Student: The target is the ribonuclease P protein component from a Rhodocyclaceae bacterium.

Target sequence: MAENTRFRPGQRLHQASEFSAVFKNRRVLRSRLFDLHWRSSMPGQELQTSRLGLVIPKRLARRAVMRNLMKRIAREAFRHRLVMLPPMDLVLKLARKPALIPGEPGLVHPADKVFRQQLAEEIDALLLSLPGVAAHAVRADAPLKAD

Starting minibinder: GEEVKEEMEELLELLEELFEEYGVDSKFTKKFVSILREYFKDEEDLEDLKEFYNLMKSYFENGGFDDDELEKFFEIMGDDDEKMIVFLEFLQ

Structure prediction before any mutation:
Amino acid sequence: MAENTRFRPGQRLHQASEFSAVFKNRRVLRSRLFDLHWRSSMPGQELQTSRLGLVIPKRLARRAVMRNLMKRIAREAFRHRLVMLPPMDLVLKLARKPALIPGEPGLVHPADKVFRQQLAEEIDALLLSLPGVAAHAVRADAPLKAD
Amino acid sequence: GEEVKEEMEELLELLEELFEEYGVDSKFTKKFVSILREYFKDEEDLEDLKEFYNLMKSYFENGGFDDDELEKFFEIMGDDDEKMIVFLEFLQ
């Protein structure tokens, strides 16, 4: 996505305690490469929107170019879905080595278009699987009749 | 080789000294260093251990991580949920 906003502080987890709270909640959705941990925004914590934290371990993605690609794709997917998400704190964690063919980790080039497409689709599917997304999305689309 | 293993042990000792210098509880320090020793046990982990030491030094000197440092912390430590939770509680 081309839009860069300087308001990303409200869209990111910034502190170790925020990550810890998400992990301790023990709510997780799993895909082939990622675990998506989540925690609902609590009354009294005054979260008005979802926030994202990323954990991309070197032991699973040794090349910095690969880790930076994953971070960029994850942030783009999150921003695209942000309006559809009920307020929650999210941590997306790489849990398996990247592979173009499932179960066959090997040489995967970060510039490979099929690989990049697979990453984006996988992360988007995880976001759409979060609790409350379907109901929240319906409210966001409801006003078409008022036209 | 043996030189790499010796350097790694020296870094773990430096981490222990760093934690003590900044007043970290002795019981937690021993537990934390034990976890680090198990985590950074292979010779290929030397560079990550060096980076971790520098990251922790920055943490104590600056009173916390900035966003980039927190990301680097997770790049090094993020593949084991139980160990990561222990470390995150320490950083609180």

Tutor: Every structure and effect on binding here is a computed guess, presumably reasonable, but never measured.

Student: The first design combines E75Q and M84K. In the binder, Glu75 forms salt bridges with target Arg67 and Lys71, and Met84 rests on target Phe23. Is binding up, down or flat?

Tutor: Down, by prediction, so neither substitution stays. Gln75 keeps a backbone hydrogen bond to target Lys58 but loses the salt bridges. Lys84 still meets Phe23, while bringing positive charge near target Lys93. Either could hurt on this basic surface.

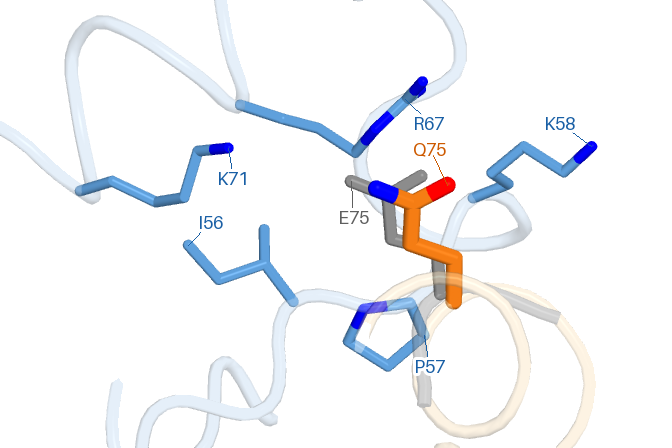
Close-up of E75Q near target Lys58, Arg67 and Lys71, with the old side chain gray, the new one orange and target residues blue. Dashes in these pictures mark polar contacts in a single prediction; only those that persist from model to model count as bonds in the text.

Student: Binder Tyr39 lies against target Arg59, and binder Phe74 against target Phe19 and Val55. Do Y39A and F74Y loosen the hold?

Tutor: Yes, the predicted hold is far weaker. Ala39 retains only the backbone hydrogen bond to Arg59. Tyr74 keeps the same neighbors, but may place its hydroxyl in a greasy spot. The two effects can't be separated.

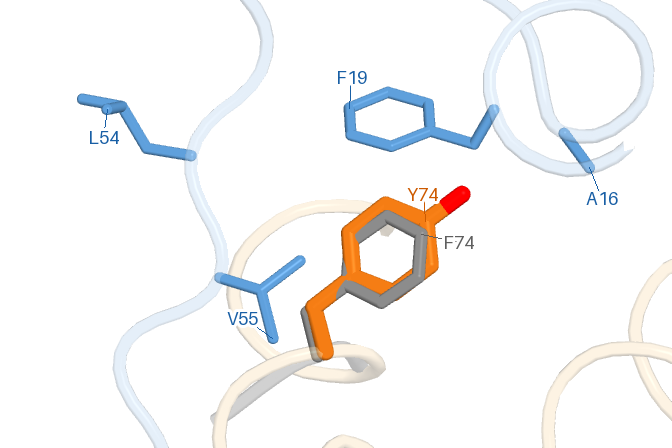
Close-up of F74Y with target Ala16, Phe19, Leu54 and Val55.

Student: Leu14 in the binder's first helix and Phe60 in its third make no lasting contact with the target. How do L14E and F60H affect affinity?

Tutor: Predicted affinity increases, making this the current lead. Neither new residue engages the target, though binder Asp79 now reaches target Leu60. Added negative charge might suit a basic partner, but the contacts don't really explain the gain.

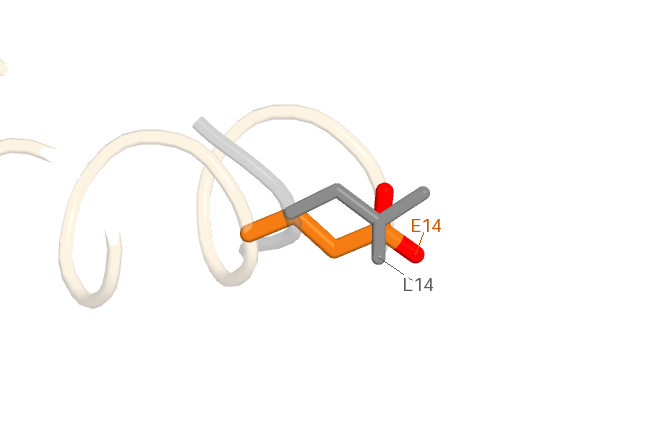
Close-up of L14E, with no target residue near enough to be drawn.

Student: Binder Leu70, in the fourth helix, nestles against target Gln15, Ala16 and Phe19. Gly78, in the following loop, grazes target Val55, Pro57 and Lys93. After L70A and G78N, does binding go down?

Tutor: Yes, steeply in the prediction. Ala70 touches only target His14. Asn78 meets Pro57, while binder Asp79 leaves target Pro57, Arg59 and Leu60. Lost hydrophobic packing and a disturbed loop may both contribute.

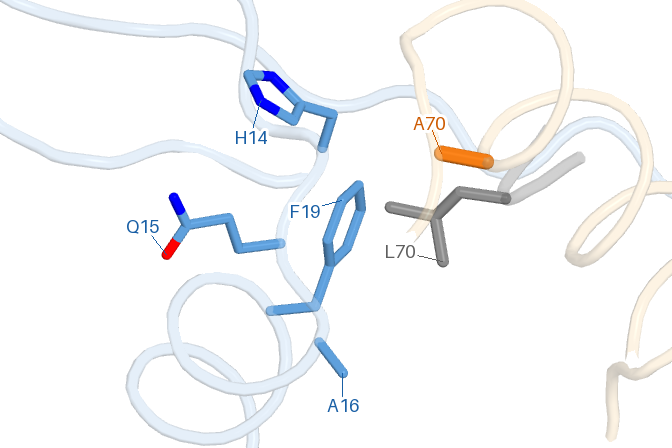
Close-up of L70A with target His14, Gln15, Ala16 and Phe19.

Student: The binder's terminal Gln92 touches target Ser17 and hydrogen-bonds to target Ser20. Is Q92S an upgrade?

Tutor: Yes, a predicted upgrade, and it joins L14E and F60H in the current lead. Ser92 hydrogen-bonds to the backbone of Ser17. A short side chain probably fixes that bond with less loss of flexibility.

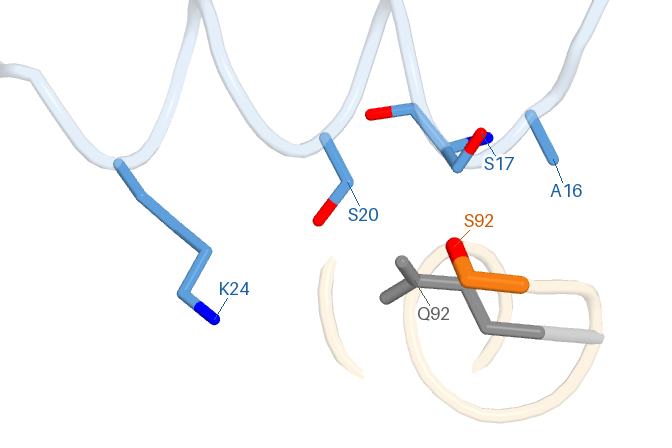
Close-up of Q92S with target Ala16, Ser17, Ser20 and Lys24.

Student: Now S92R replaces that serine bonded to target Ser17. Better binder, worse or equivalent?

Tutor: A worse binder, as modelled, so serine stays. Arg92 loses the hydrogen bond and only brushes Ser17, while binder Leu88 loses touch with target Phe19. Arginine seems too long to substitute here.

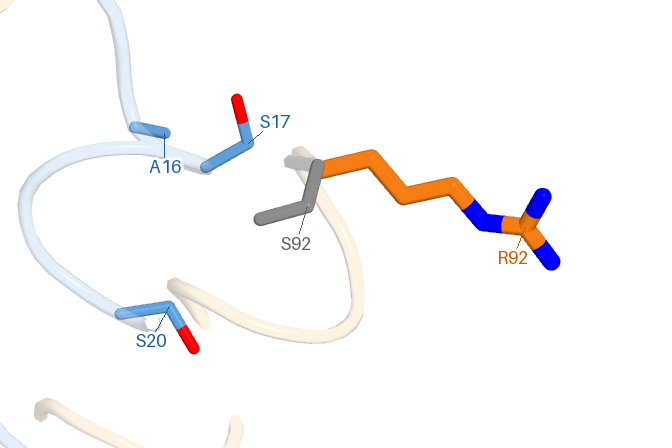
Close-up of S92R with target Ala16, Ser17 and Ser20.

Student: Glu89, in the binder's fifth helix, pairs with target Lys24. After E89D, is binding up, down or flat?

Tutor: Flat in the prediction, so the current lead stands. Asp89 keeps the salt bridge and adds a hydrogen bond to target Ser20. Apparently either acid length will do.

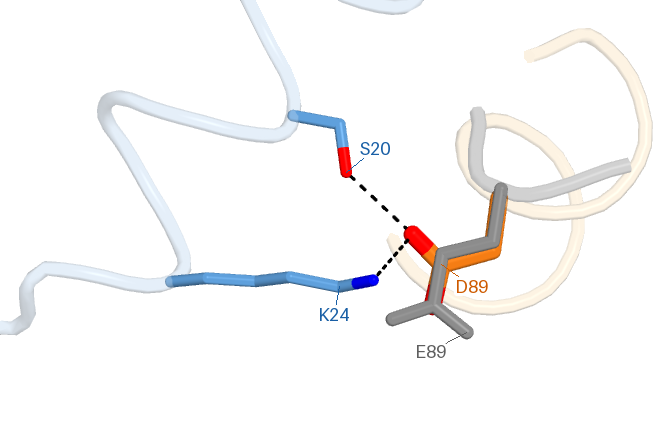
Close-up of E89D with target Ser20 and Lys24.

Student: Binder Asp79 lies along target Pro57, Arg59 and Leu60, forming a salt bridge with Arg59, while binder Ser92 bonds to target Ser17. Do D79M and S92D reduce the hold?

Tutor: Yes, the computed hold is reduced. Met79 keeps those neighbors but cannot form the salt bridge. Asp92 lacks serine's hydroxyl to donate to the backbone, and merely skims the target. Either loss could be responsible.

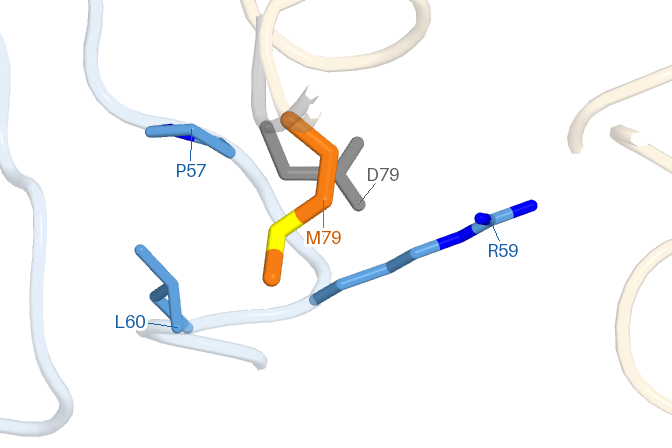
Close-up of D79M with target Pro57, Arg59 and Leu60.

Student: The binder's Glu71 leans on the target's Lys71 and pairs with its charge. What does E71D do to affinity?

Tutor: Nothing discernible is predicted, and it isn't adopted. Asp71 gives up the packing but keeps the salt bridge, suggesting that charge is the useful part.

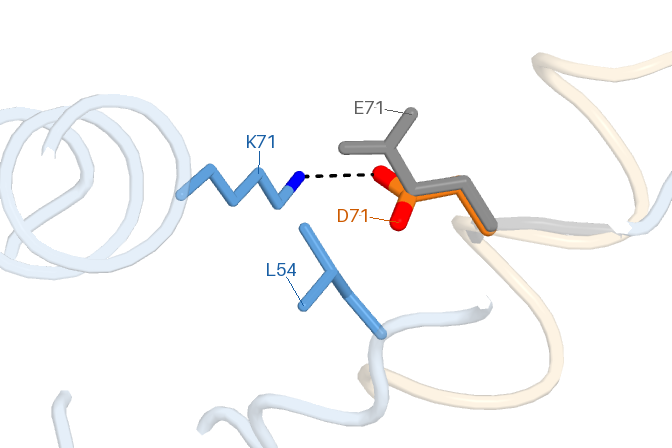
Close-up of E71D with target Leu54 and Lys71.

Student: Take E71D again, opposite target Lys71, together with G1S at the binder's first residue, which is clear of the target. Does binding drop?

Tutor: No, it is expected to stay level, and the current lead is unchanged. Ser1 finds no partner and Asp71 again holds the salt bridge, so the interface changes little.

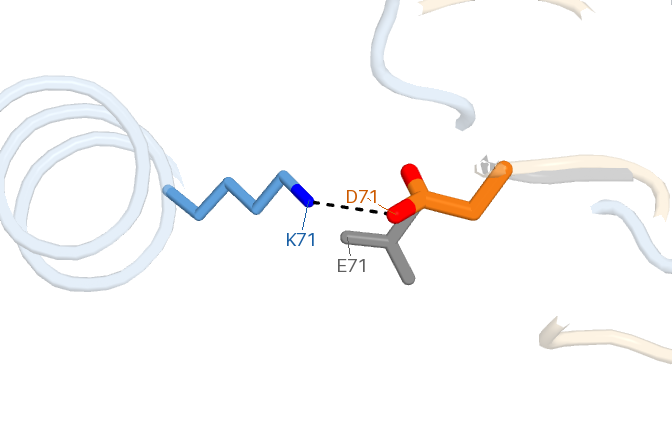
Close-up of E71D with target Lys71.

Student: Binder Tyr39 contacts target Arg59, and binder Met84 contacts target Phe23. Is Y39R with M84L an upgrade?

Tutor: No, a predicted downgrade. Arg39 keeps the backbone hydrogen bond but sets its positive charge beside Arg59, and binder Asp79 slips off target Leu60. Leu84 still meets Phe23. Repulsion is plausible, although leucine's different shape could also matter.

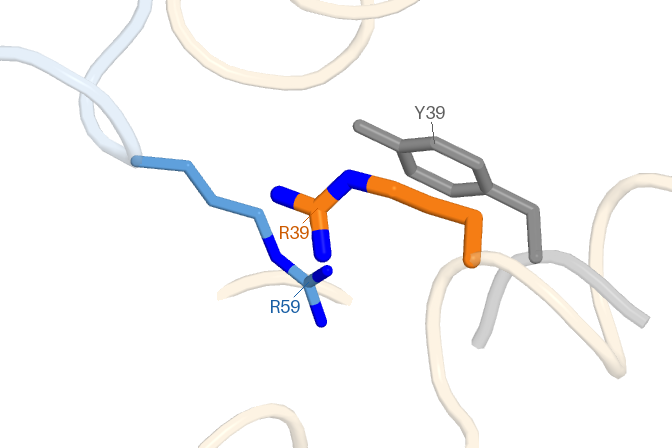
Close-up of Y39R with target Arg59.

Student: Binder Phe74 sits on target Phe19 and Val55, while binder Glu75 engages target Lys58, Arg67 and Lys71. With F74Y and E75W, is the binder better, worse or equivalent?

Tutor: Far worse by prediction, and its placement is too uncertain to read contacts from. Tryptophan removes an acid and adds bulk, which may suit this basic spot poorly. Tyr74 has now appeared in two poor designs, but never alone.

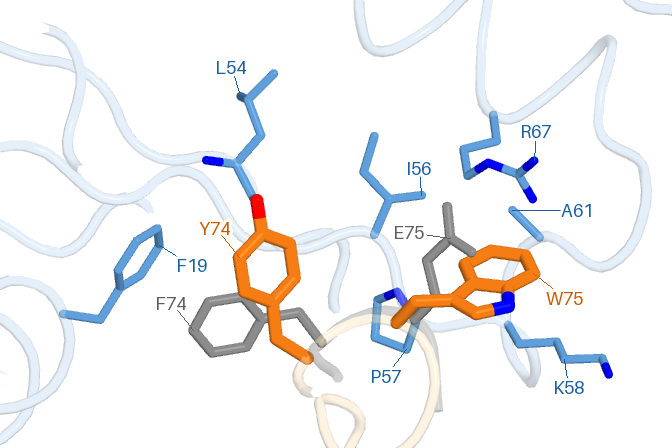
Close-up of E75W and F74Y with target Phe19, Leu54, Ile56, Pro57, Lys58 and Arg67.

Student: G78K changes the binder's loop glycine that grazes target Val55, Pro57 and Lys93. Up, down or flat?

Tutor: Far down in the model. Lys78 finds no stable partner and the binder shifts, with its Tyr39 and Asp45 leaving target Arg59 and new hydrogen bonds forming around target His14, Gln15 and Ala16. The loop may need glycine's small size or backbone freedom, which would also fit the Asn78 design.

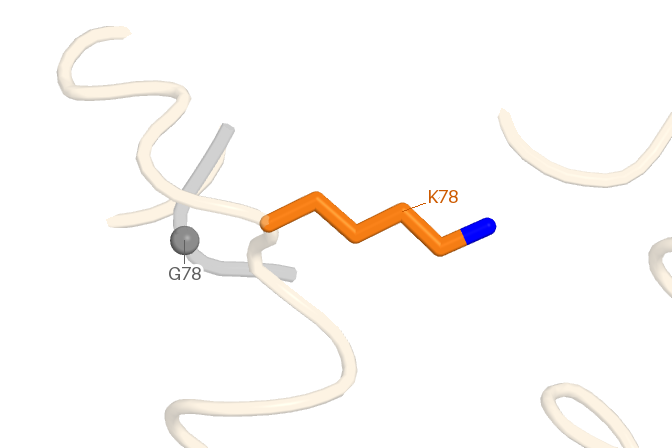
Close-up of G78K with the two binder models overlaid and no target residue near enough to be drawn.

Student: Binder Asp48 pairs with target Lys58, and binder Leu70 covers target Gln15, Ala16 and Phe19. Do D48G and L70G weaken the hold?

Tutor: Yes, the modelled hold weakens. Neither glycine maintains contact, so a salt bridge and hydrophobic packing vanish together, and binder Leu88 leaves target Ser20. Glycine may also loosen both helices.

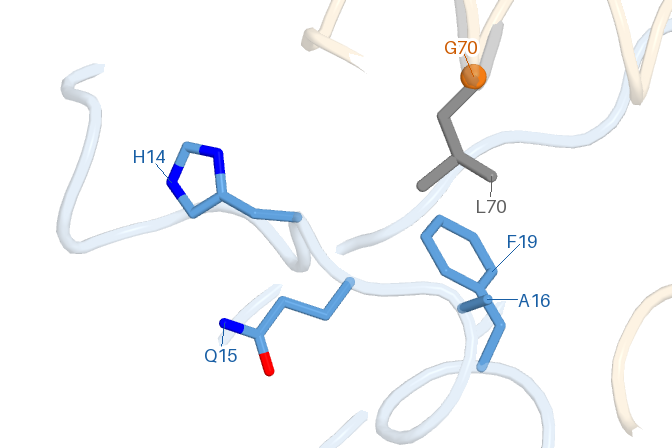
Close-up of L70G with target His14, Gln15, Ala16 and Phe19.

Student: Binder Leu70 and Phe74 both lean on target Phe19, from the same helix. What is the effect of L70M and F74L on affinity?

Tutor: Predicted affinity is about the same, so the current lead stays. Met70 and Leu74 keep their predecessors' partners, though binder Asp79 moves from the target's Arg59 loop to its Lys93. This patch seems to accept other sizable hydrophobic residues, without needing an aromatic ring.

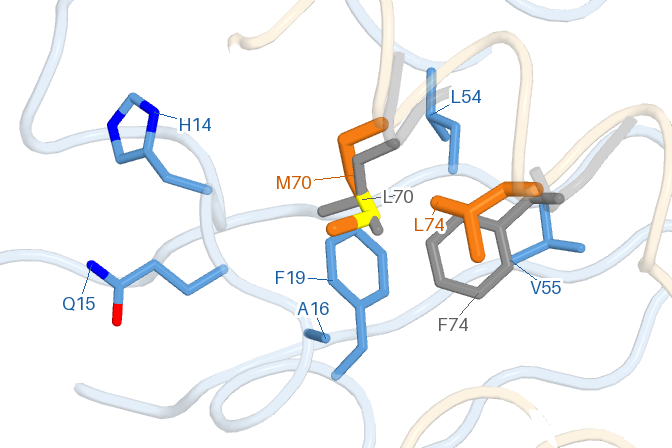
Close-up of L70M and F74L with target His14, Gln15, Ala16, Phe19, Leu54 and Val55.

Student: With L70N alone, replacing the leucine against target Gln15, Ala16 and Phe19, does binding go down?

Tutor: Yes, it is predicted to fall. Asn70 hydrogen-bonds to the backbone of target His14 but loses leucine's packing. A polar bond apparently cannot replace nonpolar coverage, consistent with the alanine, glycine and methionine designs.

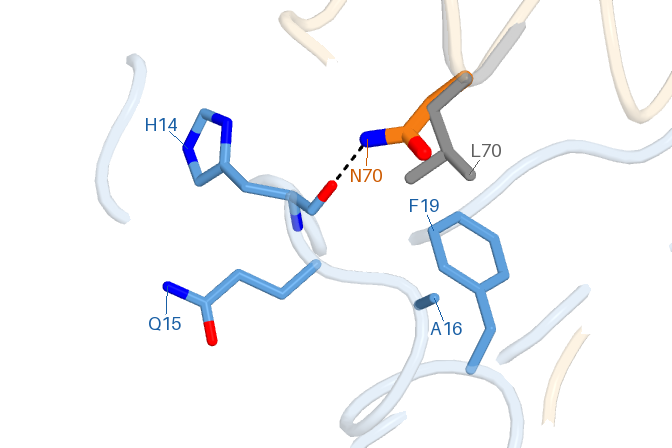
Close-up of L70N with target His14, Gln15, Ala16 and Phe19.

Student: Binder Tyr39 rests against target Arg59, and binder Leu91 just brushes target Ala16. Is Y39K with L91F an upgrade?

Tutor: No, more of a sidegrade in the prediction, and neither is kept. Lys39 makes no lasting contact, and Phe91 still only skims Ala16. Tyrosine's contact may therefore be dispensable. Unlike Arg39, lysine isn't seen crowding Arg59, which might explain the difference.

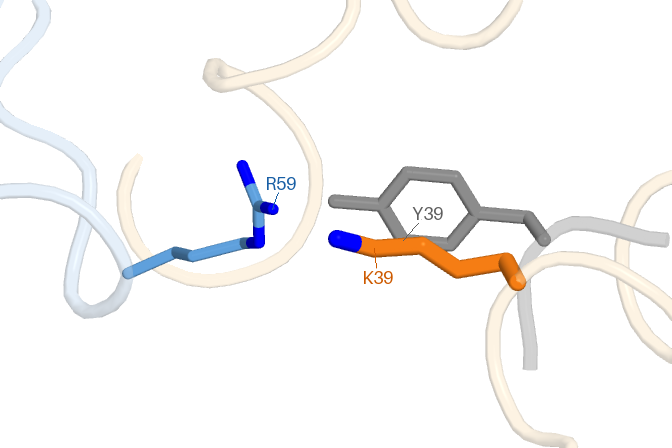
Close-up of Y39K with target Arg59.

Student: Which design comes out best overall?

Tutor: The one carrying L14E, F60H and Q92S. It is predicted to bind far better than the start, with a confidently modelled interface.

Final sequence: GEEVKEEMEELLEELEELFEEYGVDSKFTKKFVSILREYFKDEEDLEDLKEFYNLMKSYHENGGFDDDELEKFFEIMGDDDEKMIVFLEFLS

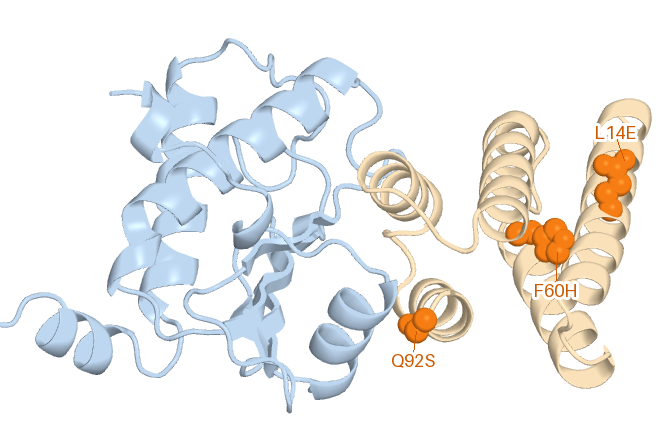
The whole final complex, with the target pale blue, the binder pale orange and side chains that differ from the start as orange spheres.

Student: What does this target want from a binder?

Tutor: The predictions favor a hydrophobic center bordered by acids. Binder Leu70, Phe74, Met84, Ile85 and Leu88 cover the patch formed by target Ala16, Phe19, Phe23 and Val55. Positions 70 and 74 suit sizable nonpolar side chains, with methionine and leucine tolerated as a pair.

Around that center, binder Asp45 and Asp79 face target Arg59, binder Asp48 and Glu51 face target Lys58, and binder Glu71 and Glu75 face target Lys71, with Glu75 also reaching Arg67. Binder Asp81 and Glu89 meet target Lys93 and Lys24, respectively. Either acid serves at 71 and 89. The predictions also favor glycine at 78 and serine at 92, where it bonds to the backbone of target Ser17.

They disfavor a small or polar residue at 70, lysine at 78 and arginine at 92. On the weaker evidence of paired substitutions, they also argue against tyrosine at 74, removing the acids at 48, 75 or 79, and placing positive charge right beside the target's own.